The target was hydrogenase assembly protein HupF from Actinomycetes.

Target sequence: MTGDDCHDVCVTCSDVAIPVRVLRLLDDGLAVVETESGPEEISVALVDAQPGDIVLVHAKEAIAVTRGQNHDRDK

Starting antibody Fv, numbered sequentially along each chain: VH: QVQLQQWGAGLLKPSETLSLTCAVYGGSVSSNDYSWIRQPPGKGLEWIGEILVGGYTVYNPSLKSRVTISVDTSKNQFSLKLSSVTAADTAVYYCARPPEGIKVQSFENWGQGTLVTVSS VL: DVVMTQSPLSLPVTPGEPASISCRSSQSVISLDGKSRLDWYLQKPGQSPQLLIYLASRRASGVPDRFSGSGSGTDFTLKISRVEAEDVGVYYCMQNRHYPFTFGQGTKVEIK

All structures and binding outcomes described here were computed, not measured.

The first variant combined heavy Q105N with light D33S and came out ahead in the prediction. Light D33, in CDR-L1, had placed a negative charge beside the target's D28. Serine removed that repulsion and hydrogen-bonded to D28 instead. In CDR-H3, the shorter amide of N105 stayed against target R24 and added a hydrogen bond to it. Light K35 and R37 also gained salt bridges to target D27, and light R97 to E41, while light S31 lost its hydrogen bond to E41. Neither substitution could be credited alone, and both were carried forward in the working design.

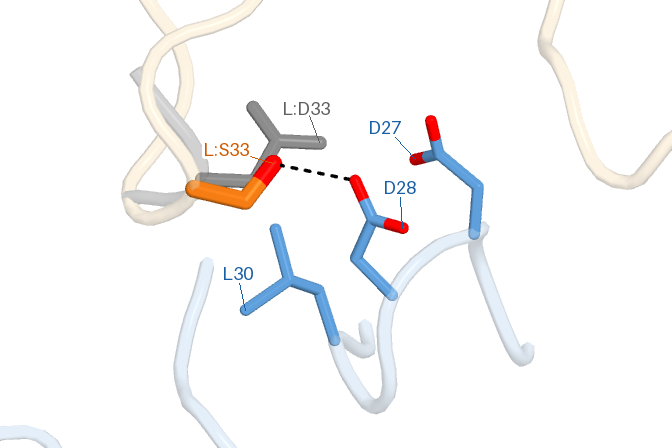
Light D33S is shown near D27, D28 and L30, with the old side chain in gray, the new one in orange and target residues in blue. Each close-up shows one of several predicted models, with close polar atoms joined by dashes; the description keeps to bonds found in a majority of the models.

Heavy K103R was predicted to be harmless but no improvement, so lysine stayed. Either residue at this CDR-H3 position lay against target L25 and L26 and shared a backbone-to-backbone hydrogen bond with D27. Such a bond needs no particular side chain, which probably made the exchange of long, basic residues easy.

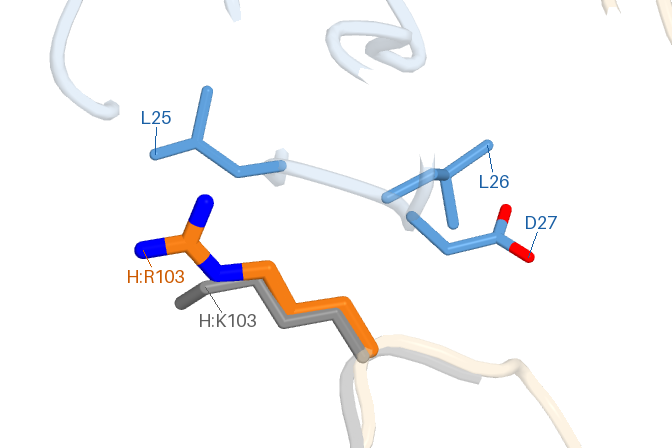
Heavy K103R is shown with target L25, L26 and D27.

Light L55F together with light Y99K was predicted to destabilize the complex greatly. Position 55, in CDR-L2, only grazed target D27 as either residue. In CDR-L3, however, Y99 had rested on target V32 and P39, whereas lysine merely brushed P39. The binder shifted, and heavy Y56 lost its hold on target R21. The likelier cause was replacing a broad ring with a flexible, charged chain on a nonpolar surface.

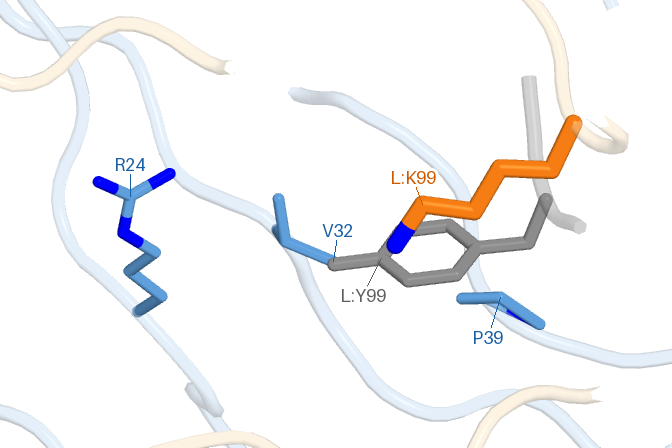
Light Y99K is shown with target R24, V32 and P39.

Pairing heavy D33Y with light F101I left the prediction about level, and neither was kept. Heavy D33, in CDR-H1, had formed a salt bridge with target R24, and tyrosine preserved the contact without the charge pairing. Light position 101 lost only a glancing contact with the same arginine. The salt bridge thus seemed replaceable, perhaps because heavy E50 offered R24 another acidic partner.

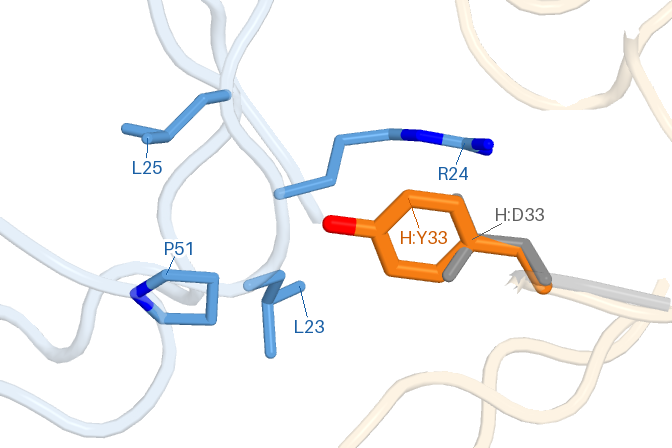
Heavy D33Y is shown with target L23, R24, L25 and P51.

The variant with light S33Y and light Y99S fell far behind in the prediction. Tyrosine at 33 gave up the hydrogen bond to target D28, though it reached L30 and bonded to S43. Serine at 99 still met target P39 but no longer covered V32. The loss of that ring was again a plausible cause, although crowding at 33 could also have contributed.

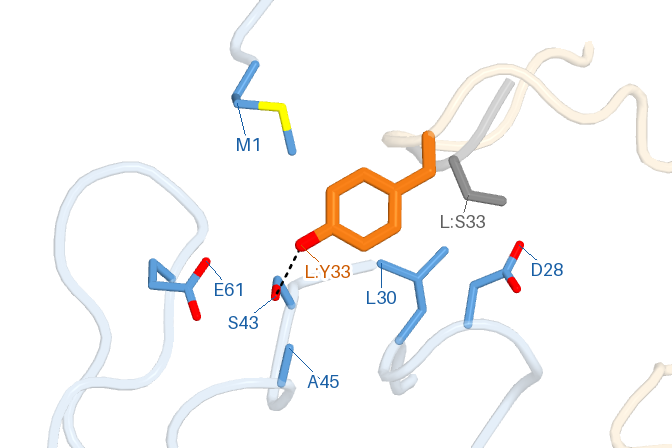
Light S33Y is shown with target D28, L30, S43 and nearby residues.

On its own, light K35N was predicted to be harmful. The CDR-L1 lysine had formed salt bridges with target D27 and D28, and the shorter, neutral asparagine managed only a hydrogen bond to D28. Elsewhere, heavy Y56 lost its hydrogen bond to target R21. The acidic pair appeared to favor a positive charge with enough reach to serve both residues.

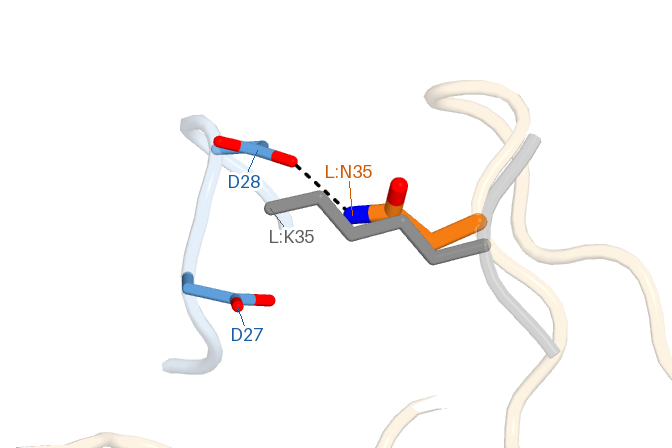
Light K35N is shown with target D27 and D28.

Light R37Y came out behind in the prediction. This CDR-L1 arginine had lain along target L26 while pairing with D27 and E41, whereas tyrosine offered just a hydrogen bond to E41. Target D27 also lost its salt bridge with light K35 and its backbone bond with heavy K103. The arginine therefore seemed both to match the local charge and to support neighboring contacts.

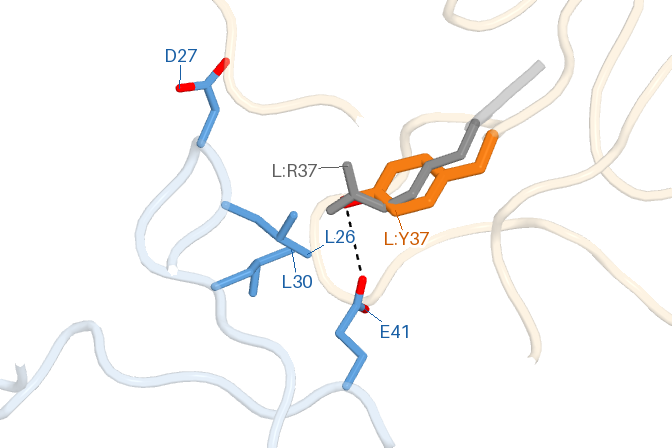
Light R37Y is shown with target L26, D27, L30 and E41.

A large destabilization was predicted for light L32N combined with light Y99S. L32, in CDR-L1, had nestled among target L30, E41, I42 and K60, with its backbone hydrogen-bonded to E41. Asparagine retained that bond, but its close fit was reduced to L30. Serine at 99 again left target V32 uncovered. Nonpolar contact shrank at both sites, so the cost could not be assigned to either.

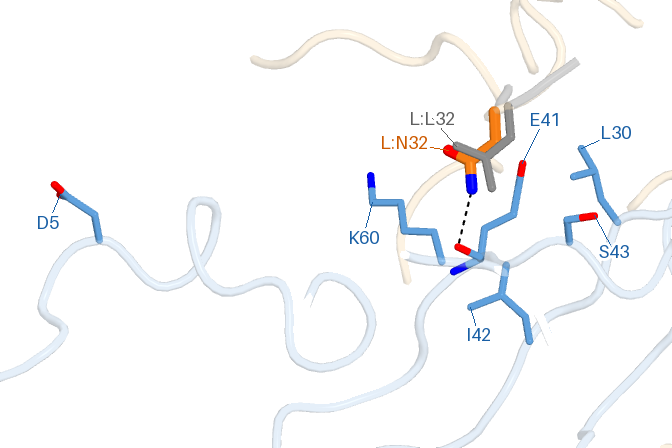
Light L32N is shown with target L30, E41, I42, K60 and nearby residues.

Heavy L52R with light L32R was predicted to be very harmful. Heavy L52, in CDR-H2, had leaned on target L23, and light L32 had occupied the site between L30 and K60. The variant could not be placed reliably on the target, so its contacts could not be read. Putting long, charged side chains where leucines had made nonpolar contacts may have unsettled both sites.

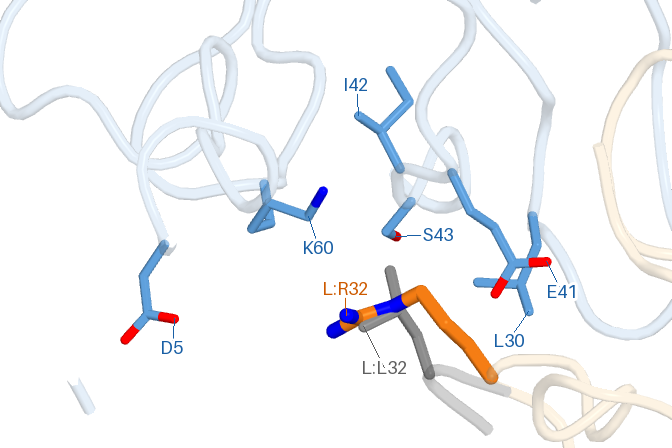
Light L32R is shown with target L30, E41, I42, K60 and nearby residues.

Heavy V53I made no appreciable difference to the prediction and was not adopted. Neither valine nor the slightly larger isoleucine made lasting contact with the target from this CDR-H2 position, so the extra carbon apparently had nothing to act on.

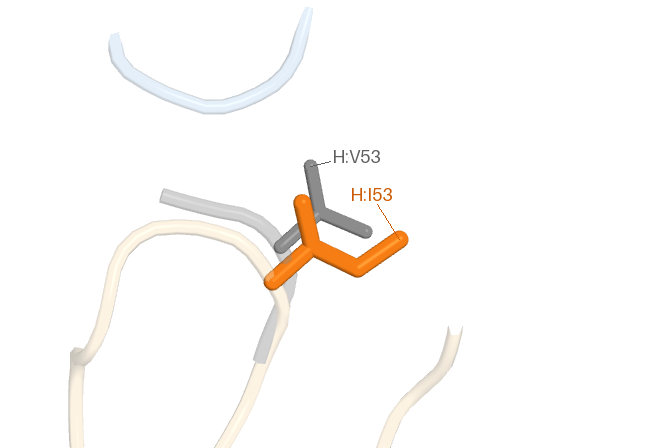
Heavy V53I is shown, with no target residue close enough to be drawn.

With heavy L52K and heavy V58P, the design ended far behind in the prediction. These CDR-H2 positions had supplied nonpolar contacts, L52 to target L23 and V58 to target P39. No dependable binding arrangement emerged for the variant. Lysine may have been a poor partner for L23, particularly with the positive R24 next door, and proline may have distorted the backbone by restricting it and removing an amide hydrogen.

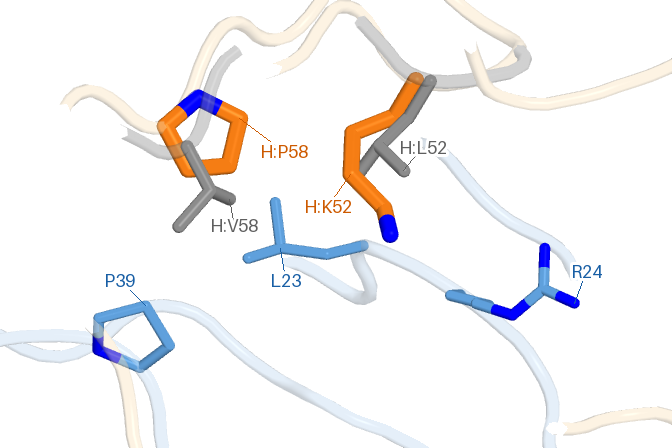
Heavy L52K and heavy V58P are shown with target L23, R24 and P39.

Heavy Y56D was predicted to stabilize the complex. The CDR-H2 tyrosine had lain against target R21 and L23 and hydrogen-bonded to R21. Aspartate kept contact with L23 and met R21 with a salt bridge. Since this was the only substitution, the gain belonged to it, most likely because an opposite charge suited the arginine better than a neutral ring did. It joined heavy Q105N and light D33S in the working design.

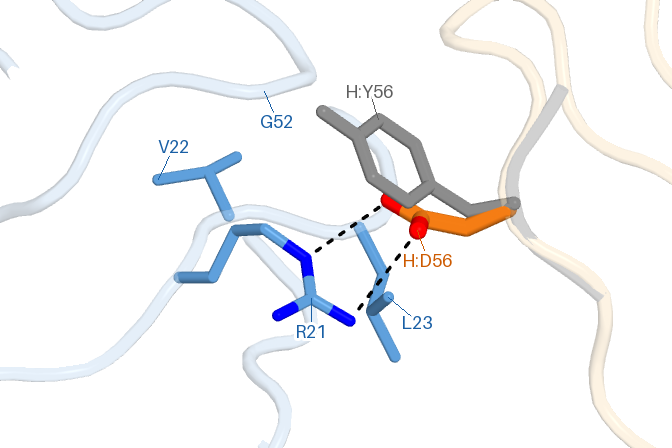
Heavy Y56D is shown with target R21, V22, L23 and G52.

The combination of heavy V104I and light L32R was predicted to be strongly destabilizing. In CDR-H3, isoleucine added only a faint contact with target R24. Arginine at light 32 still met target L30 and K60, reached S43 and formed a salt bridge with E61, but it left E41 and I42. Light K35 and R37 both lost their salt bridges to target D27. The new charge pair apparently did not make up for the disturbed fit of CDR-L1.

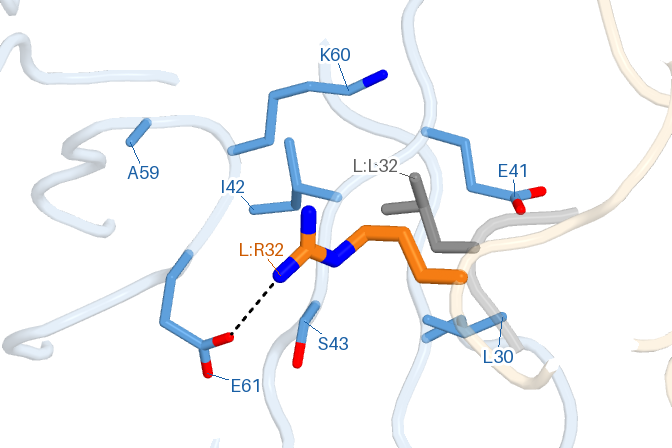
Light L32R is shown with target L30, E41, I42, S43, K60 and E61.

Heavy P98L alongside light L32Q came out far behind in the prediction. Heavy position 98, in CDR-H3, hardly reached target R24 before or after. Glutamine at light 32 remained against target L30, I42 and K60 and bonded to the K60 backbone, but lost its contacts with E41. A polar side chain may have fitted this site less well, though removing the proline could also have loosened CDR-H3.

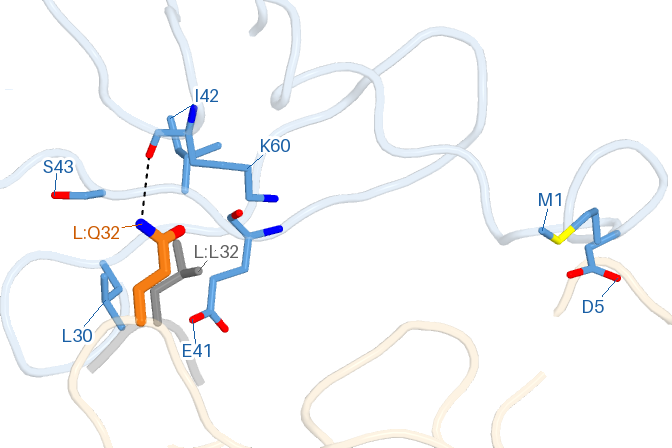
Light L32Q is shown with target L30, E41, I42, K60 and nearby residues.

Light L32Y, made alone, was predicted to be harmful. Tyrosine preserved the backbone bond to target E41 and the contacts with L30, E41 and K60, and even hydrogen-bonded to K60, but it lost touch with I42. This isolated change showed that the position mattered in the model. With the earlier variants, it suggested that leucine's compact, nonpolar shape was worth more here than an added polar bond.

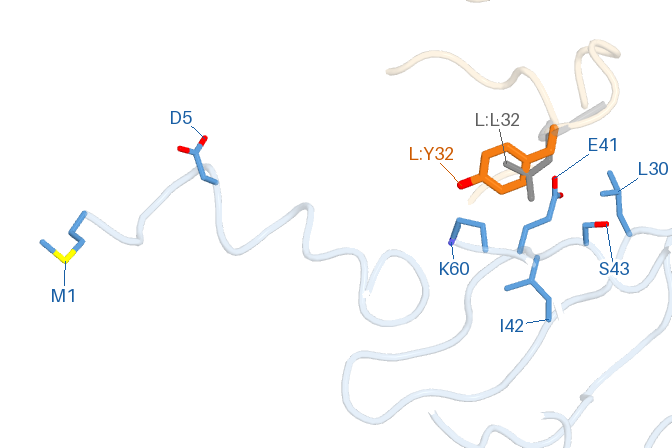
Light L32Y is shown with target L30, E41, I42, K60 and nearby residues.

For light Q27Y with light R37D, the prediction was of severe harm. Light position 27, in CDR-L1, stayed clear of the target as either residue. Reversing the charge at 37 removed the salt bridges to target D27 and E41 and set a carboxylate close to E41, while light K35 also lost its pairing with D27. Repulsion on top of lost attraction would explain why this variant fared worse than R37Y.

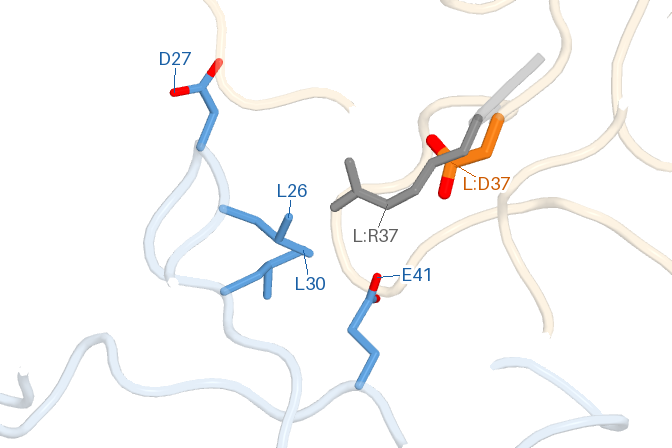
Light R37D is shown with target L26, D27, L30 and E41.

Light S31N and light R97Y together were predicted to be roughly neutral and were not carried forward. Position 31, in CDR-L1, only skimmed target L30 and E41 in both forms. In CDR-L3, tyrosine stayed against E41 but gave up the arginine's salt bridges to target D5 and E41. Light L32 also lost its contacts with E41 while gaining one with S43. The contacts did not explain why these losses cost so little.

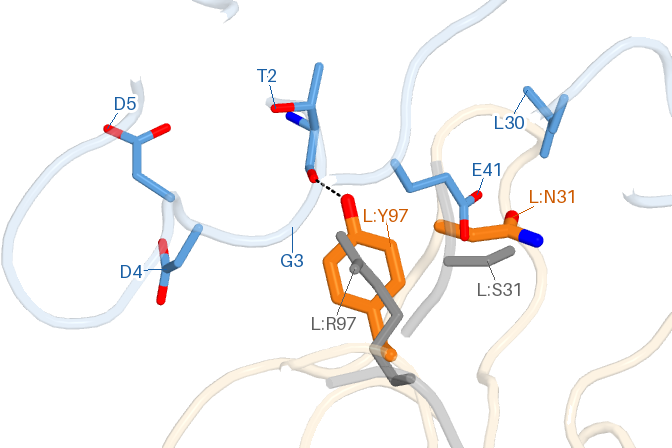
Light R97Y and light S31N are shown with target D5, L30, E41 and nearby residues.

Heavy K103R paired with light S33G proved harmless in the prediction but brought no gain, leaving the working design unchanged. Arginine kept the backbone bond to target D27 and the contact with L26, and also met L25. Glycine lost the serine's hydrogen bond to target D28 and only grazed D28 and L30. This suggested that any benefit of the earlier D33S owed more to removing a negative charge than to adding a hydrogen bond.

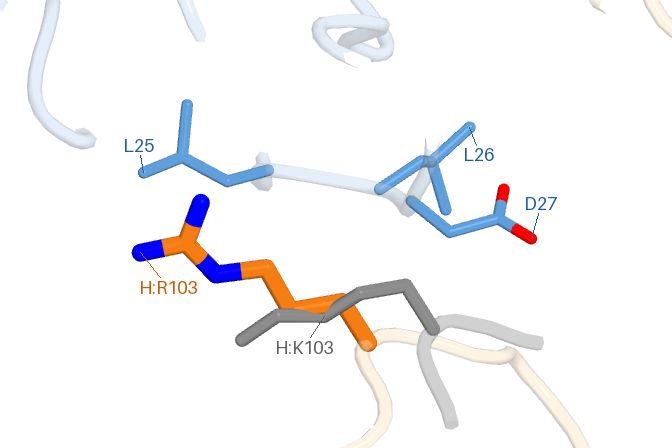
Heavy K103R is shown with target L25, L26 and D27.

The best design overall carried heavy Y56D, heavy Q105N and light D33S. It came out far ahead of the starting antibody in the prediction, with a confidently modelled interface.

Final sequence: VH: QVQLQQWGAGLLKPSETLSLTCAVYGGSVSSNDYSWIRQPPGKGLEWIGEILVGGDTVYNPSLKSRVTISVDTSKNQFSLKLSSVTAADTAVYYCARPPEGIKVNSFENWGQGTLVTVSS VL: DVVMTQSPLSLPVTPGEPASISCRSSQSVISLSGKSRLDWYLQKPGQSPQLLIYLASRRASGVPDRFSGSGSGTDFTLKISRVEAEDVGVYYCMQNRHYPFTFGQGTKVEIK

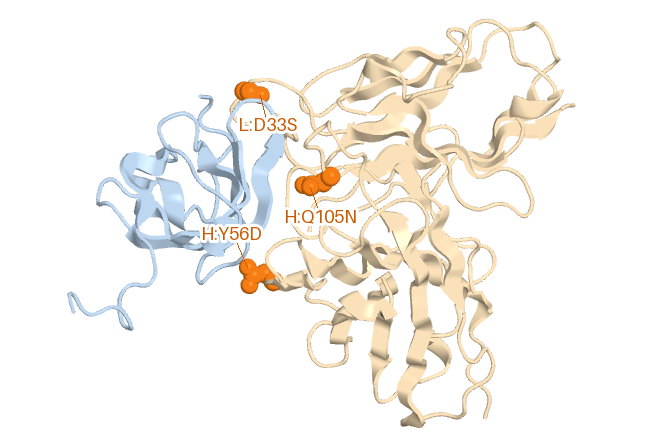
The whole final complex is shown with the target in pale blue, the binder in pale orange and the side chains that differ from the start as orange spheres.

Overall, the predictions favored a binder that matched the target's charges while covering its nonpolar patches. Target R21 was best met by an acid at heavy 56. Target R24 was held by heavy D33, E50 and N105, although the D33 salt bridge appeared replaceable. The acidic group of D27, D28 and E41 called for long, positive side chains at light 35 and 37, with a small, uncharged residue at light 33. The preferred nonpolar contacts were leucine at light 32 against target L30 and I42 and, on the evidence of paired substitutions only, tyrosine at light 99 over V32 and P39, leucine at heavy 52 against L23 and valine at heavy 58 against P39. Heavy 53 and 103 tolerated conservative changes, and light 97 appeared not to need its charge. The predictions argued against acids facing the target's acidic group, neutral replacements for light K35 or R37, and charged, polar or bulkier residues in place of the interface leucines, even when these offered a new hydrogen bond or salt bridge.